Mutations in a minibinder designed against a Plasmodium bromodomain protein

The target was a bromodomain-containing protein from Plasmodium.

Target sequence: SFNKQWYLLANQIIQSLSKYEGGHIFEKLVDAKKQNCPDYYDVIKNPMSFSCVKTKLKKGQYGLPTEFIKDVQLIFDNCSLYNTSGSLVAITGKNIEAYFNNQLIVTGYNNFVTKANTINERLQKVEDENLE

Starting binder sequence: SRRAREREMLTILADMLILQLIRAERARAANGSEDDDAEIERILARLENVKRLFAKLGVDVDIDYLRKQFAPDD

Backbone model:
């Protein structure tokens, strides 16, 4: 089915991010105590991690392919927001983000996003015409 | 063929809406909020529209059958 196809790709992509060099940094939610970043949850209001994404995929909590992208992008946006530009963590986050964007293209995941958007727009037009 | 493409589009749309419905039903079961009830009603209305569009193509579909075909595996 359509959903099973992009869920399969999303699972493949998130696993590849976990295996990418330095990916372990983003695997679990930040532990402010253990990682000596006590202000982290003052700065980051919407925390996200690879493990959270994996759990949401396992539980079927993404309803559209773009929602997976938004959660993964949130991980990298949080990284850029909290960490100083040029720090090792910030550079690692940018490298994995670039890898992620390439994976969306080479796996064909972006095709599912485009198709879902097109189909949703067509239904909206039909519903609008029927109300008028 | 043109009919085959329209049928494929409607099948994908049903698949997407069924997933959203299951997600909303699970959220309601966990929380029971008014927002979850409204979301479920909205999705069901859209599924009825999809059913009507299938009927225009001569395909009579049962929403319960669609749920079984497109629900994600546990």
């Amino acid at each position: 089915s359509f959903n099973k196809q992009w869920y399969l790709l999303a699972n493949q992509i998130i696993q590849s991010l976990s295996k990418y060099e330095g990916g372990h940094i983003f695997e679990k939610l930040v532990d402010a105590k253990k990682q000596n970043c006590p202000d982290y949850y003052d700065v980051i209001k919407n925390p996200m991690s690879f493990s959270c994404v994996k759990t949401k995929l396992k539980k079927g909590q993404y309803g559209l392919p773009t929602e997976f992208i938004k959660d993964v992008q949130l991980i990298f946006d949080n990284c850029s927001l909290y960490n100083t530009s040029g720090s090792l963590v910030a550079i690692t986050g940018k490298n994995i983000e670039a890898y992620f964007n390439n994976q969306l293209i080479v796996t064909g995941y972006n095709n599912f996003v485009t198709k879902a958007n097109t189909i949703n727009e067509r239904l909206q037009k039909v519903e609008d015409e029927n109300l008028e | 063929s043109r009919r085959a493409r329209e049928r494929e589009m409607l099948t994908i749309l049903a698949d997407m809406l069924i997933l959203q419905l299951i997600r909303a039903e699970r959220a309601r079961a966990a929380n029971g909020s008014e927002d979850d009830d409204a979301e479920i009603e909205r999705i069901l209305a859209r599924l009825e529209n999809v059913k009507r569009l299938f009927a225009k193509l001569g395909v009579d579909v049962d929403i319960d059958y669609l749920r079984k075909q497109f629900a994600p595996d546990d």

All structures and binding outcomes described here were predicted by computation, and none came from an assay.

In round 1, given p.Leu19Asn + p.Ala71Glu, predicted binding dropped sharply from that of the starting design, which remained the reference. Leu19, in the binder's first helix, had rested against target Asn3, Tyr7 and Gly63, whereas Ala71, in a loop, had no lasting contact. The variant could not be placed reliably. Losing a nonpolar contact was a plausible cause, but the two mutations were not separated.

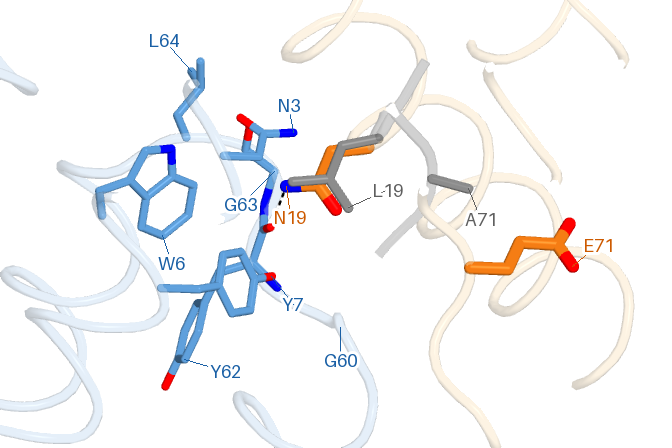
The sites of p.Leu19Asn + p.Ala71Glu with target Asn3, Tyr7 and Gly63, showing old side chains in gray, new ones in orange and target residues in blue. Only one of the repeated predictions is pictured each time, with dashes for its possible hydrogen bonds; only those that persist from model to model count as bonds in the text.

In round 2, p.Glu8Asp + p.Ile12Arg was predicted to come out far behind the reference. In the first helix, Glu8 had only grazed target Lys115, but Ile12 had nestled against target Phe2, Lys115 and Ile119. No dependable complex emerged, perhaps because arginine brought a positive charge into a largely hydrophobic patch beside a lysine.

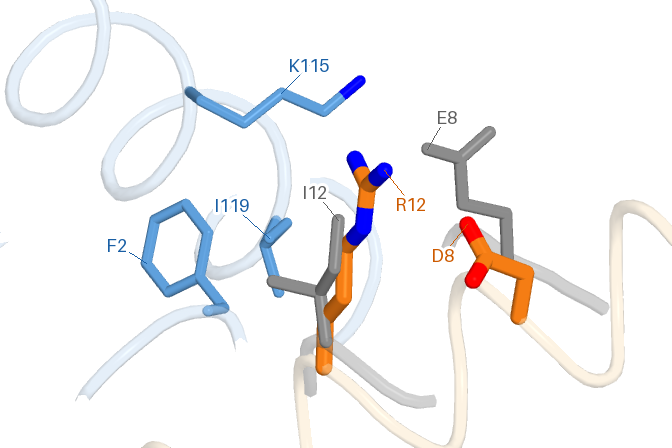
The sites of p.Glu8Asp + p.Ile12Arg with target Phe2, Lys115 and Ile119.

In round 3, p.Met16Ile + p.Ala45Arg made the modelled interaction stronger, and this variant became the reference. Ile16, in the first helix, kept methionine's contacts with target Phe2 and Ala116, while position 45, in the second helix, stayed clear of the target. The less flexible isoleucine may have fitted at a lower entropic cost, but the contacts did not show which mutation helped.

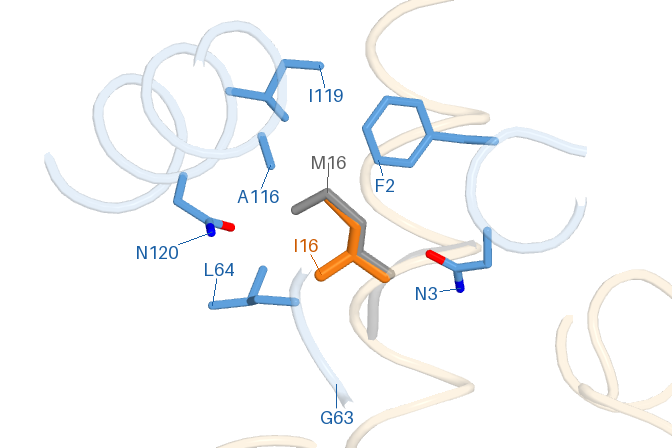
The site of p.Met16Ile with target Phe2, Ala116 and their neighbours.

With p.Met9Val + p.Asp15Leu in round 4, the target was predicted to be engaged far worse than by the reference. In the first helix, Met9 had lain against target Ile119 and Arg122, and Asp15 had hydrogen-bonded to target Ser1 and Asn3 and to the backbone of Phe2 and Asn3. The binder's position became uncertain. Valine has less reach than methionine and leucine's side chain cannot hydrogen-bond, so either could have been responsible.

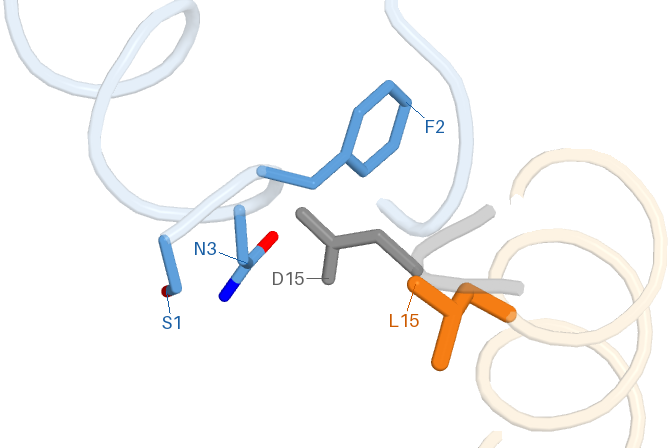
The site of p.Asp15Leu with target Ser1, Phe2 and Asn3.

In round 5, p.Leu19Tyr + p.Leu66Met in the binder greatly weakened predicted binding. Leu19 had touched target Asn3 and Gly63, while Leu66, in the third helix, had no regular partner on the target. No reliable arrangement was found, possibly because tyrosine fitted poorly where leucine had sat.

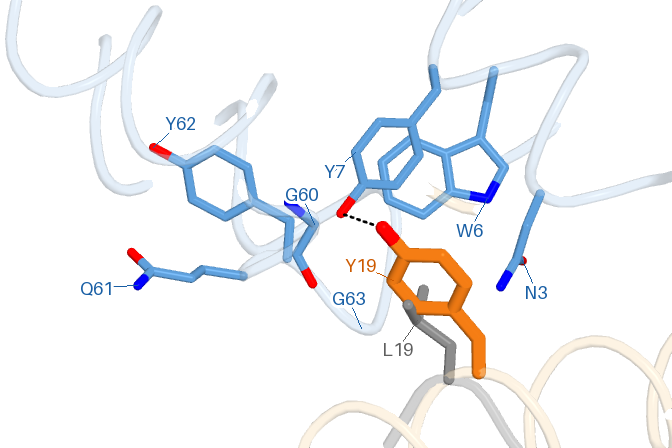
The site of p.Leu19Tyr with target Asn3, Tyr7, Gly63 and their neighbours.

In round 6, given p.Arg52Glu, computed binding fell steeply. Arg52, in the second helix, had merely brushed target Asn130, and glutamate made no lasting contact. Binder Leu19 and Phe70 gained some packing, but hydrogen bonds from binder Asp15 to target Asn3 and from binder Asn49 to target Glu127 disappeared. The charge reversal may have been unfavorable near the acidic end of the target's helix, which would explain more than the faint lost contact did.

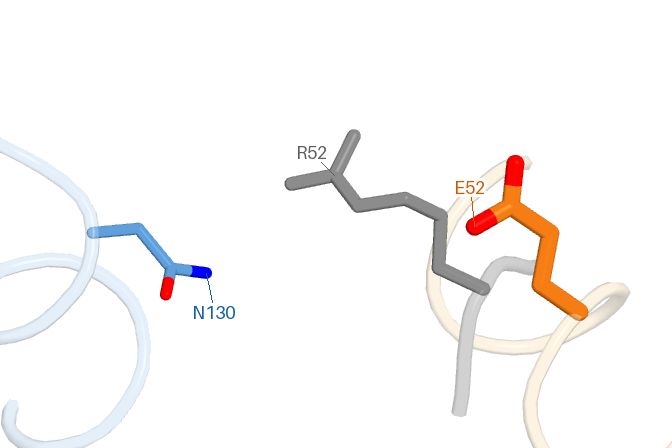
The site of p.Arg52Glu with target Asn130.

In round 7, p.Asp15Asn + p.Asn49Arg was expected to fall well behind the reference. Asp15 had held the target's first residues, and Asn49, in the second helix, had hydrogen-bonded to target Glu127. The complex could not be modelled with confidence. Asparagine keeps aspartate's shape but trades an acceptor for a donor and loses the charge, which may have broken the network, although Arg49 could also have been at fault.

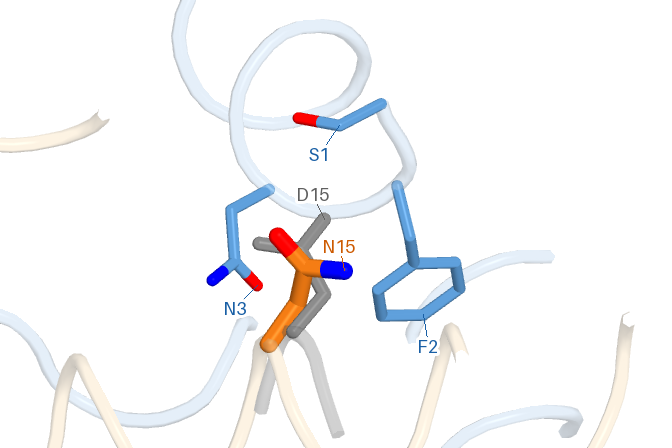
The site of p.Asp15Asn with target Ser1, Phe2 and Asn3.

In round 8, p.Leu53Phe + p.Pro72Ser made the predicted interaction weaker than the reference's. Position 53, in the second helix, exchanged its contact with target Val126 for one with target Leu131. Loop position 72 stayed disengaged, and binder Asp15 lost a hydrogen bond to target Asn3. These shifts suggested a slightly altered seating that could not be assigned to either mutation.

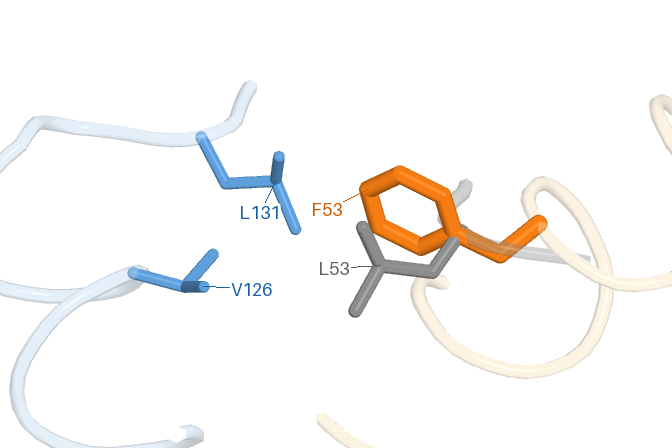
The site of p.Leu53Phe with target Val126 and Leu131.

With p.Leu19Phe + p.Arg23Lys in round 9, the modelled binder engaged the target much less well. Phe19 touched target Asn3 and Tyr7 but no longer Gly63. Further along the first helix, Lys23 preserved the salt bridge to target Glu67 but lost arginine's packing and backbone hydrogen bond at target Gln61. Positive charge alone apparently did not replace the guanidinium group, which can serve several partners at once, though the ring at 19 may have shared the blame.

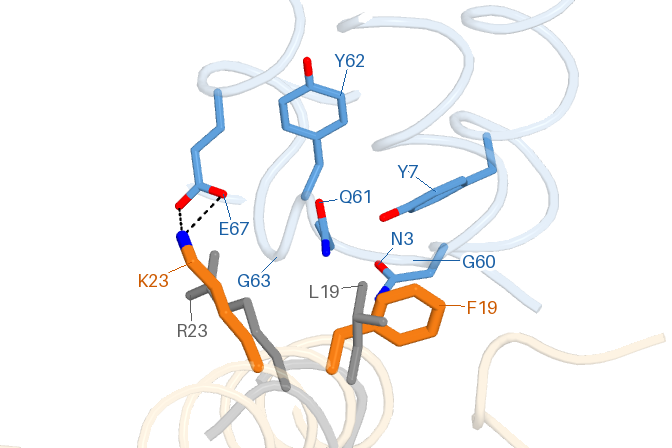
The sites of p.Leu19Phe + p.Arg23Lys with target Asn3, Tyr7, Gln61, Gly63 and Glu67.

In round 10, the single substitution p.Arg26Ser severely weakened predicted binding. Arg26, late in the first helix, had hydrogen-bonded to the backbone of target Lys59. The variant had no trustworthy placement, and serine was probably too short to make that bond.

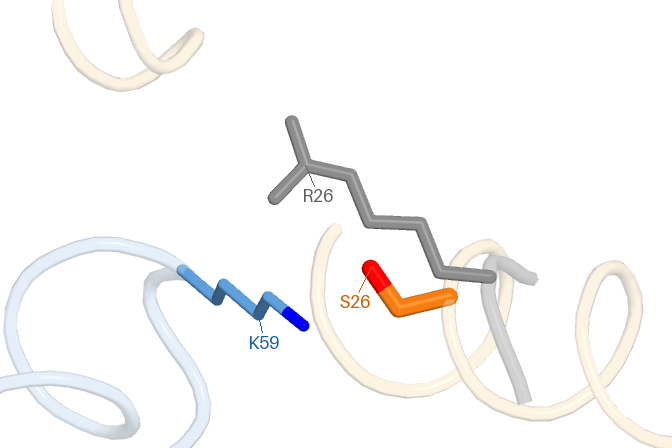
The site of p.Arg26Ser with target Lys59.

In round 11, given p.Arg46Phe, predicted binding dropped. Arg46, in the second helix, had leaned on target Leu123 and formed a salt bridge with target Glu127. Phenylalanine touched both but could not pair with the charge. Binder Gln69 and Phe70 gained contacts around target Lys4, while binder Asp15 lost hydrogen bonds to target Asn3 and binder Met9 left target Ile119, suggesting that the binder had shifted.

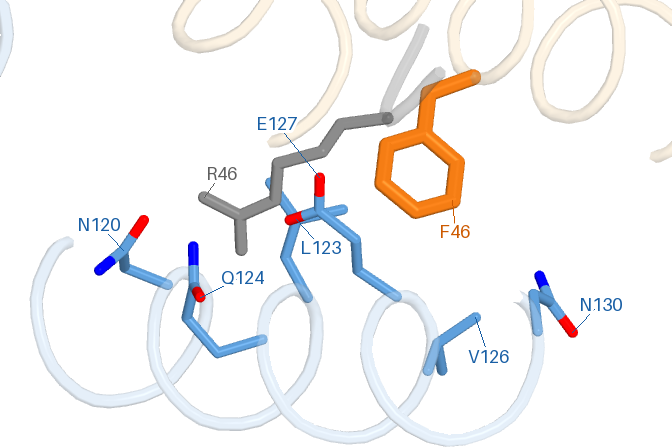
The site of p.Arg46Phe with target Leu123, Glu127 and their neighbours.

In round 12, p.Arg23His + p.Leu53Phe was predicted to trail the reference by a wide margin. Arg23 had linked target Gln61 and Glu67, and Leu53 had covered target Val126. The variant found no clear position. Histidine, shorter and mostly neutral, was probably a poor substitute for arginine, although it was not tested alone.

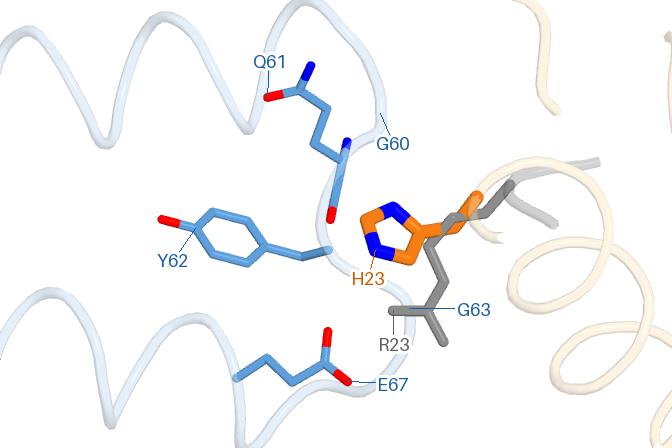
The site of p.Arg23His with target Gln61, Glu67 and their neighbours.

In round 13, p.Arg46Lys + p.Ala71Phe made the computed interaction weaker. Lys46 retained both the contact with target Leu123 and the salt bridge to target Glu127, and position 71 swapped a glancing contact with target Lys4 for one with target Gly60. Packing shifted elsewhere, and binder Asp15 and Asn49 each lost a hydrogen bond. Keeping the salt bridge had not been enough in this pairing.

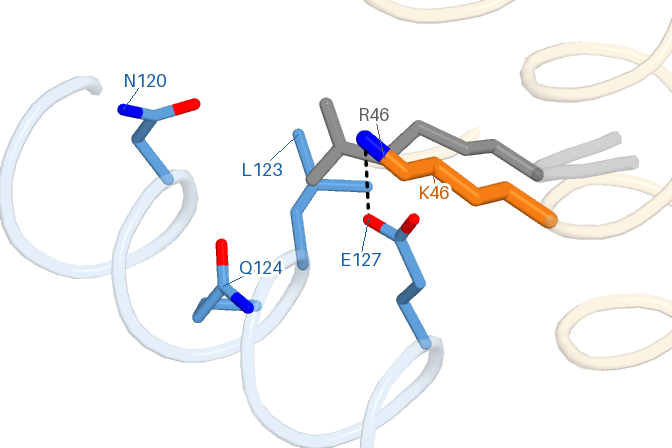
The site of p.Arg46Lys with target Leu123, Glu127 and their neighbours.

With p.Pro72Leu in round 14, the target was predicted to be engaged better, and the mutation joined the reference. Proline had made no sustained contact from the binder's terminal loop, but leucine settled against target Asn3, Lys4 and Tyr7. Its longer nonpolar side chain probably extended the interface onto the tyrosine ring and the aliphatic part of the lysine.

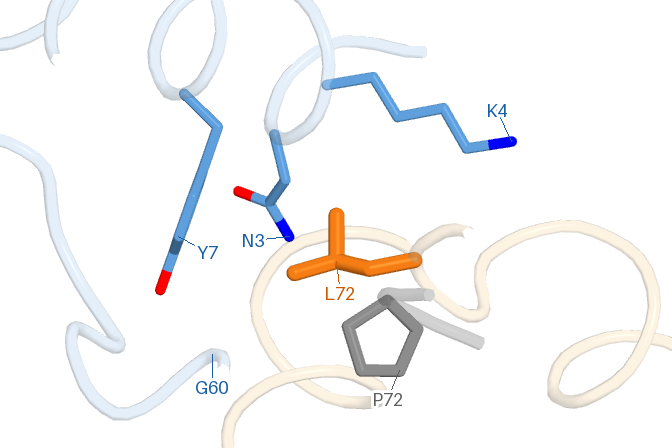
The site of p.Pro72Leu with target Asn3, Lys4 and Tyr7.

In round 15, p.Asp15Leu + p.Arg46Tyr in the binder greatly reduced predicted binding. The pair removed both the carboxylate that held target Ser1, Phe2 and Asn3 and the charge that met target Glu127, and no credible complex was obtained. Every variant lacking Asp15 had ended this way, though each carried a second mutation.

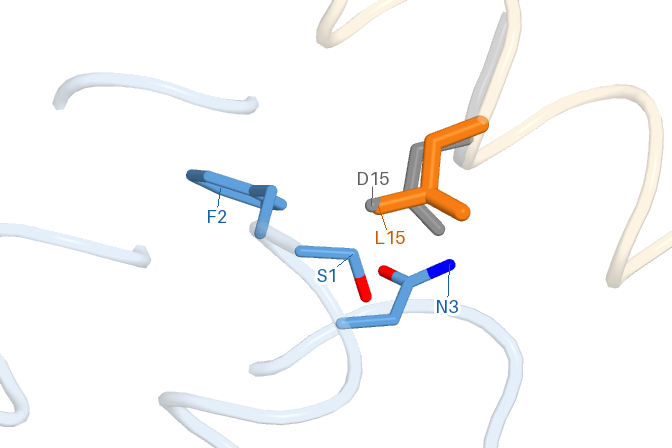
The site of p.Asp15Leu with target Ser1, Phe2 and Asn3, the variant being laid onto the earlier design's pose.

In round 16, given p.Leu53Phe alone, predicted binding stayed about level, and the reference was kept. Phenylalanine rested on target Val126 as leucine had, and binder Arg46 gained a hydrogen bond to target Gln124. This tolerance hinted that the accompanying mutations had caused the losses in rounds 8 and 12, although the reference had since changed.

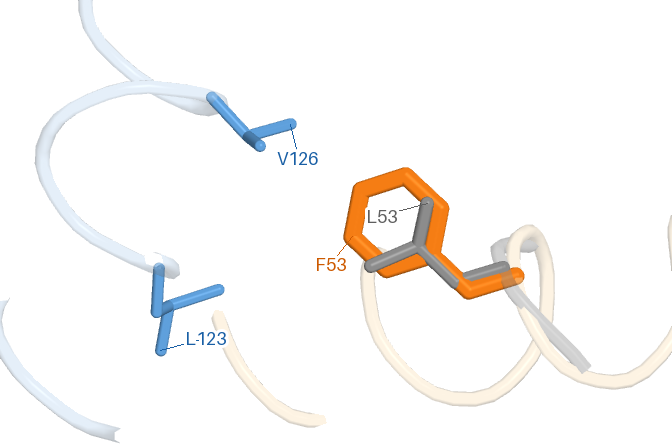
The site of p.Leu53Phe with target Leu123 and Val126.

In round 17, p.Leu13Val + p.Leu19Met was expected to come out far behind the reference. In the first helix, Leu13 had fitted against target Ile119 and Leu123, and Leu19 against target Asn3, Tyr7 and Gly63. The binder could not be positioned reliably. Both replacements were hydrophobic, so reach and shape presumably mattered at one or both sites.

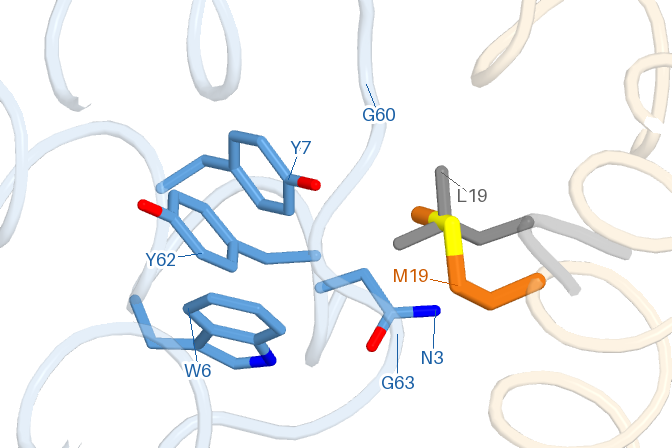
The site of p.Leu19Met with target Asn3, Tyr7, Gly63 and their neighbours.

In round 18, p.Asn49Leu + p.Leu53Phe made the predicted interaction stronger, and both mutations entered the reference. Asn49 had by then only skimmed target Leu123 and Glu127, and leucine lightly touched these plus target Val126 and Asn130. Phe53 stayed on target Val126, binder Arg46 again bonded to target Gln124, and binder Glu8 lost a salt bridge to target Lys115. Since Phe53 alone had been neutral, the gain pointed to Leu49, at least beside Phe53, perhaps through a more continuous nonpolar surface.

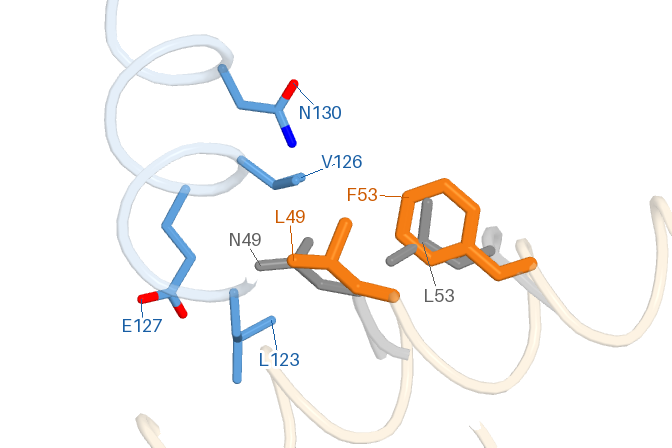
The sites of p.Asn49Leu + p.Leu53Phe with target Leu123, Val126, Glu127 and Asn130.

The best design overall carried p.Met16Ile + p.Ala45Arg + p.Asn49Leu + p.Leu53Phe + p.Pro72Leu. It was predicted to bind far better than the starting design, through a confidently modelled interface.

Final binder sequence: SRRAREREMLTILADILILQLIRAERARAANGSEDDDAEIERILRRLELVKRFFAKLGVDVDIDYLRKQFALDD

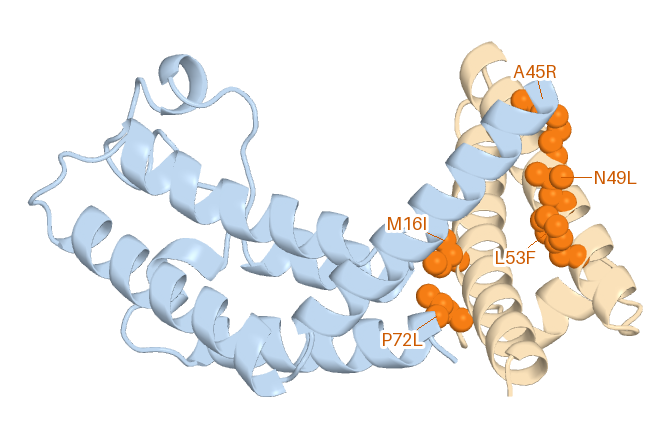
The whole final complex, with the target in pale blue, the binder in pale orange and the side chains that differ from the start as orange spheres.

The predictions favored a first binder helix that combined fitted nonpolar side chains with polar anchors. Binder Met9, Ile12, Leu13 and Ile16 covered target Phe2, Ala116, Ile119, Leu123 and their neighbours, and binder Leu19 sat against target Asn3, Tyr7 and Gly63. The anchors were an aspartate at 15 for the target's first residues, an arginine at 23 for target Gln61 and Glu67, and an arginine at 26 for the backbone of target Lys59. In the second helix, the models preferred arginines at 46 and 52, leucine at 49, and leucine or phenylalanine at 53 over target Val126. A leucine at 72 added packing on target Asn3, Lys4 and Tyr7.

The predictions argued most directly against serine at 26, glutamate at 52 and phenylalanine at 46, each tested alone. Evidence from paired mutations also discouraged replacing Asp15, Leu19 or Arg23, even conservatively, shortening Met9 or Leu13, or putting a charge at 12. The favored designs kept these contacts and added nonpolar surface at the edges of the interface.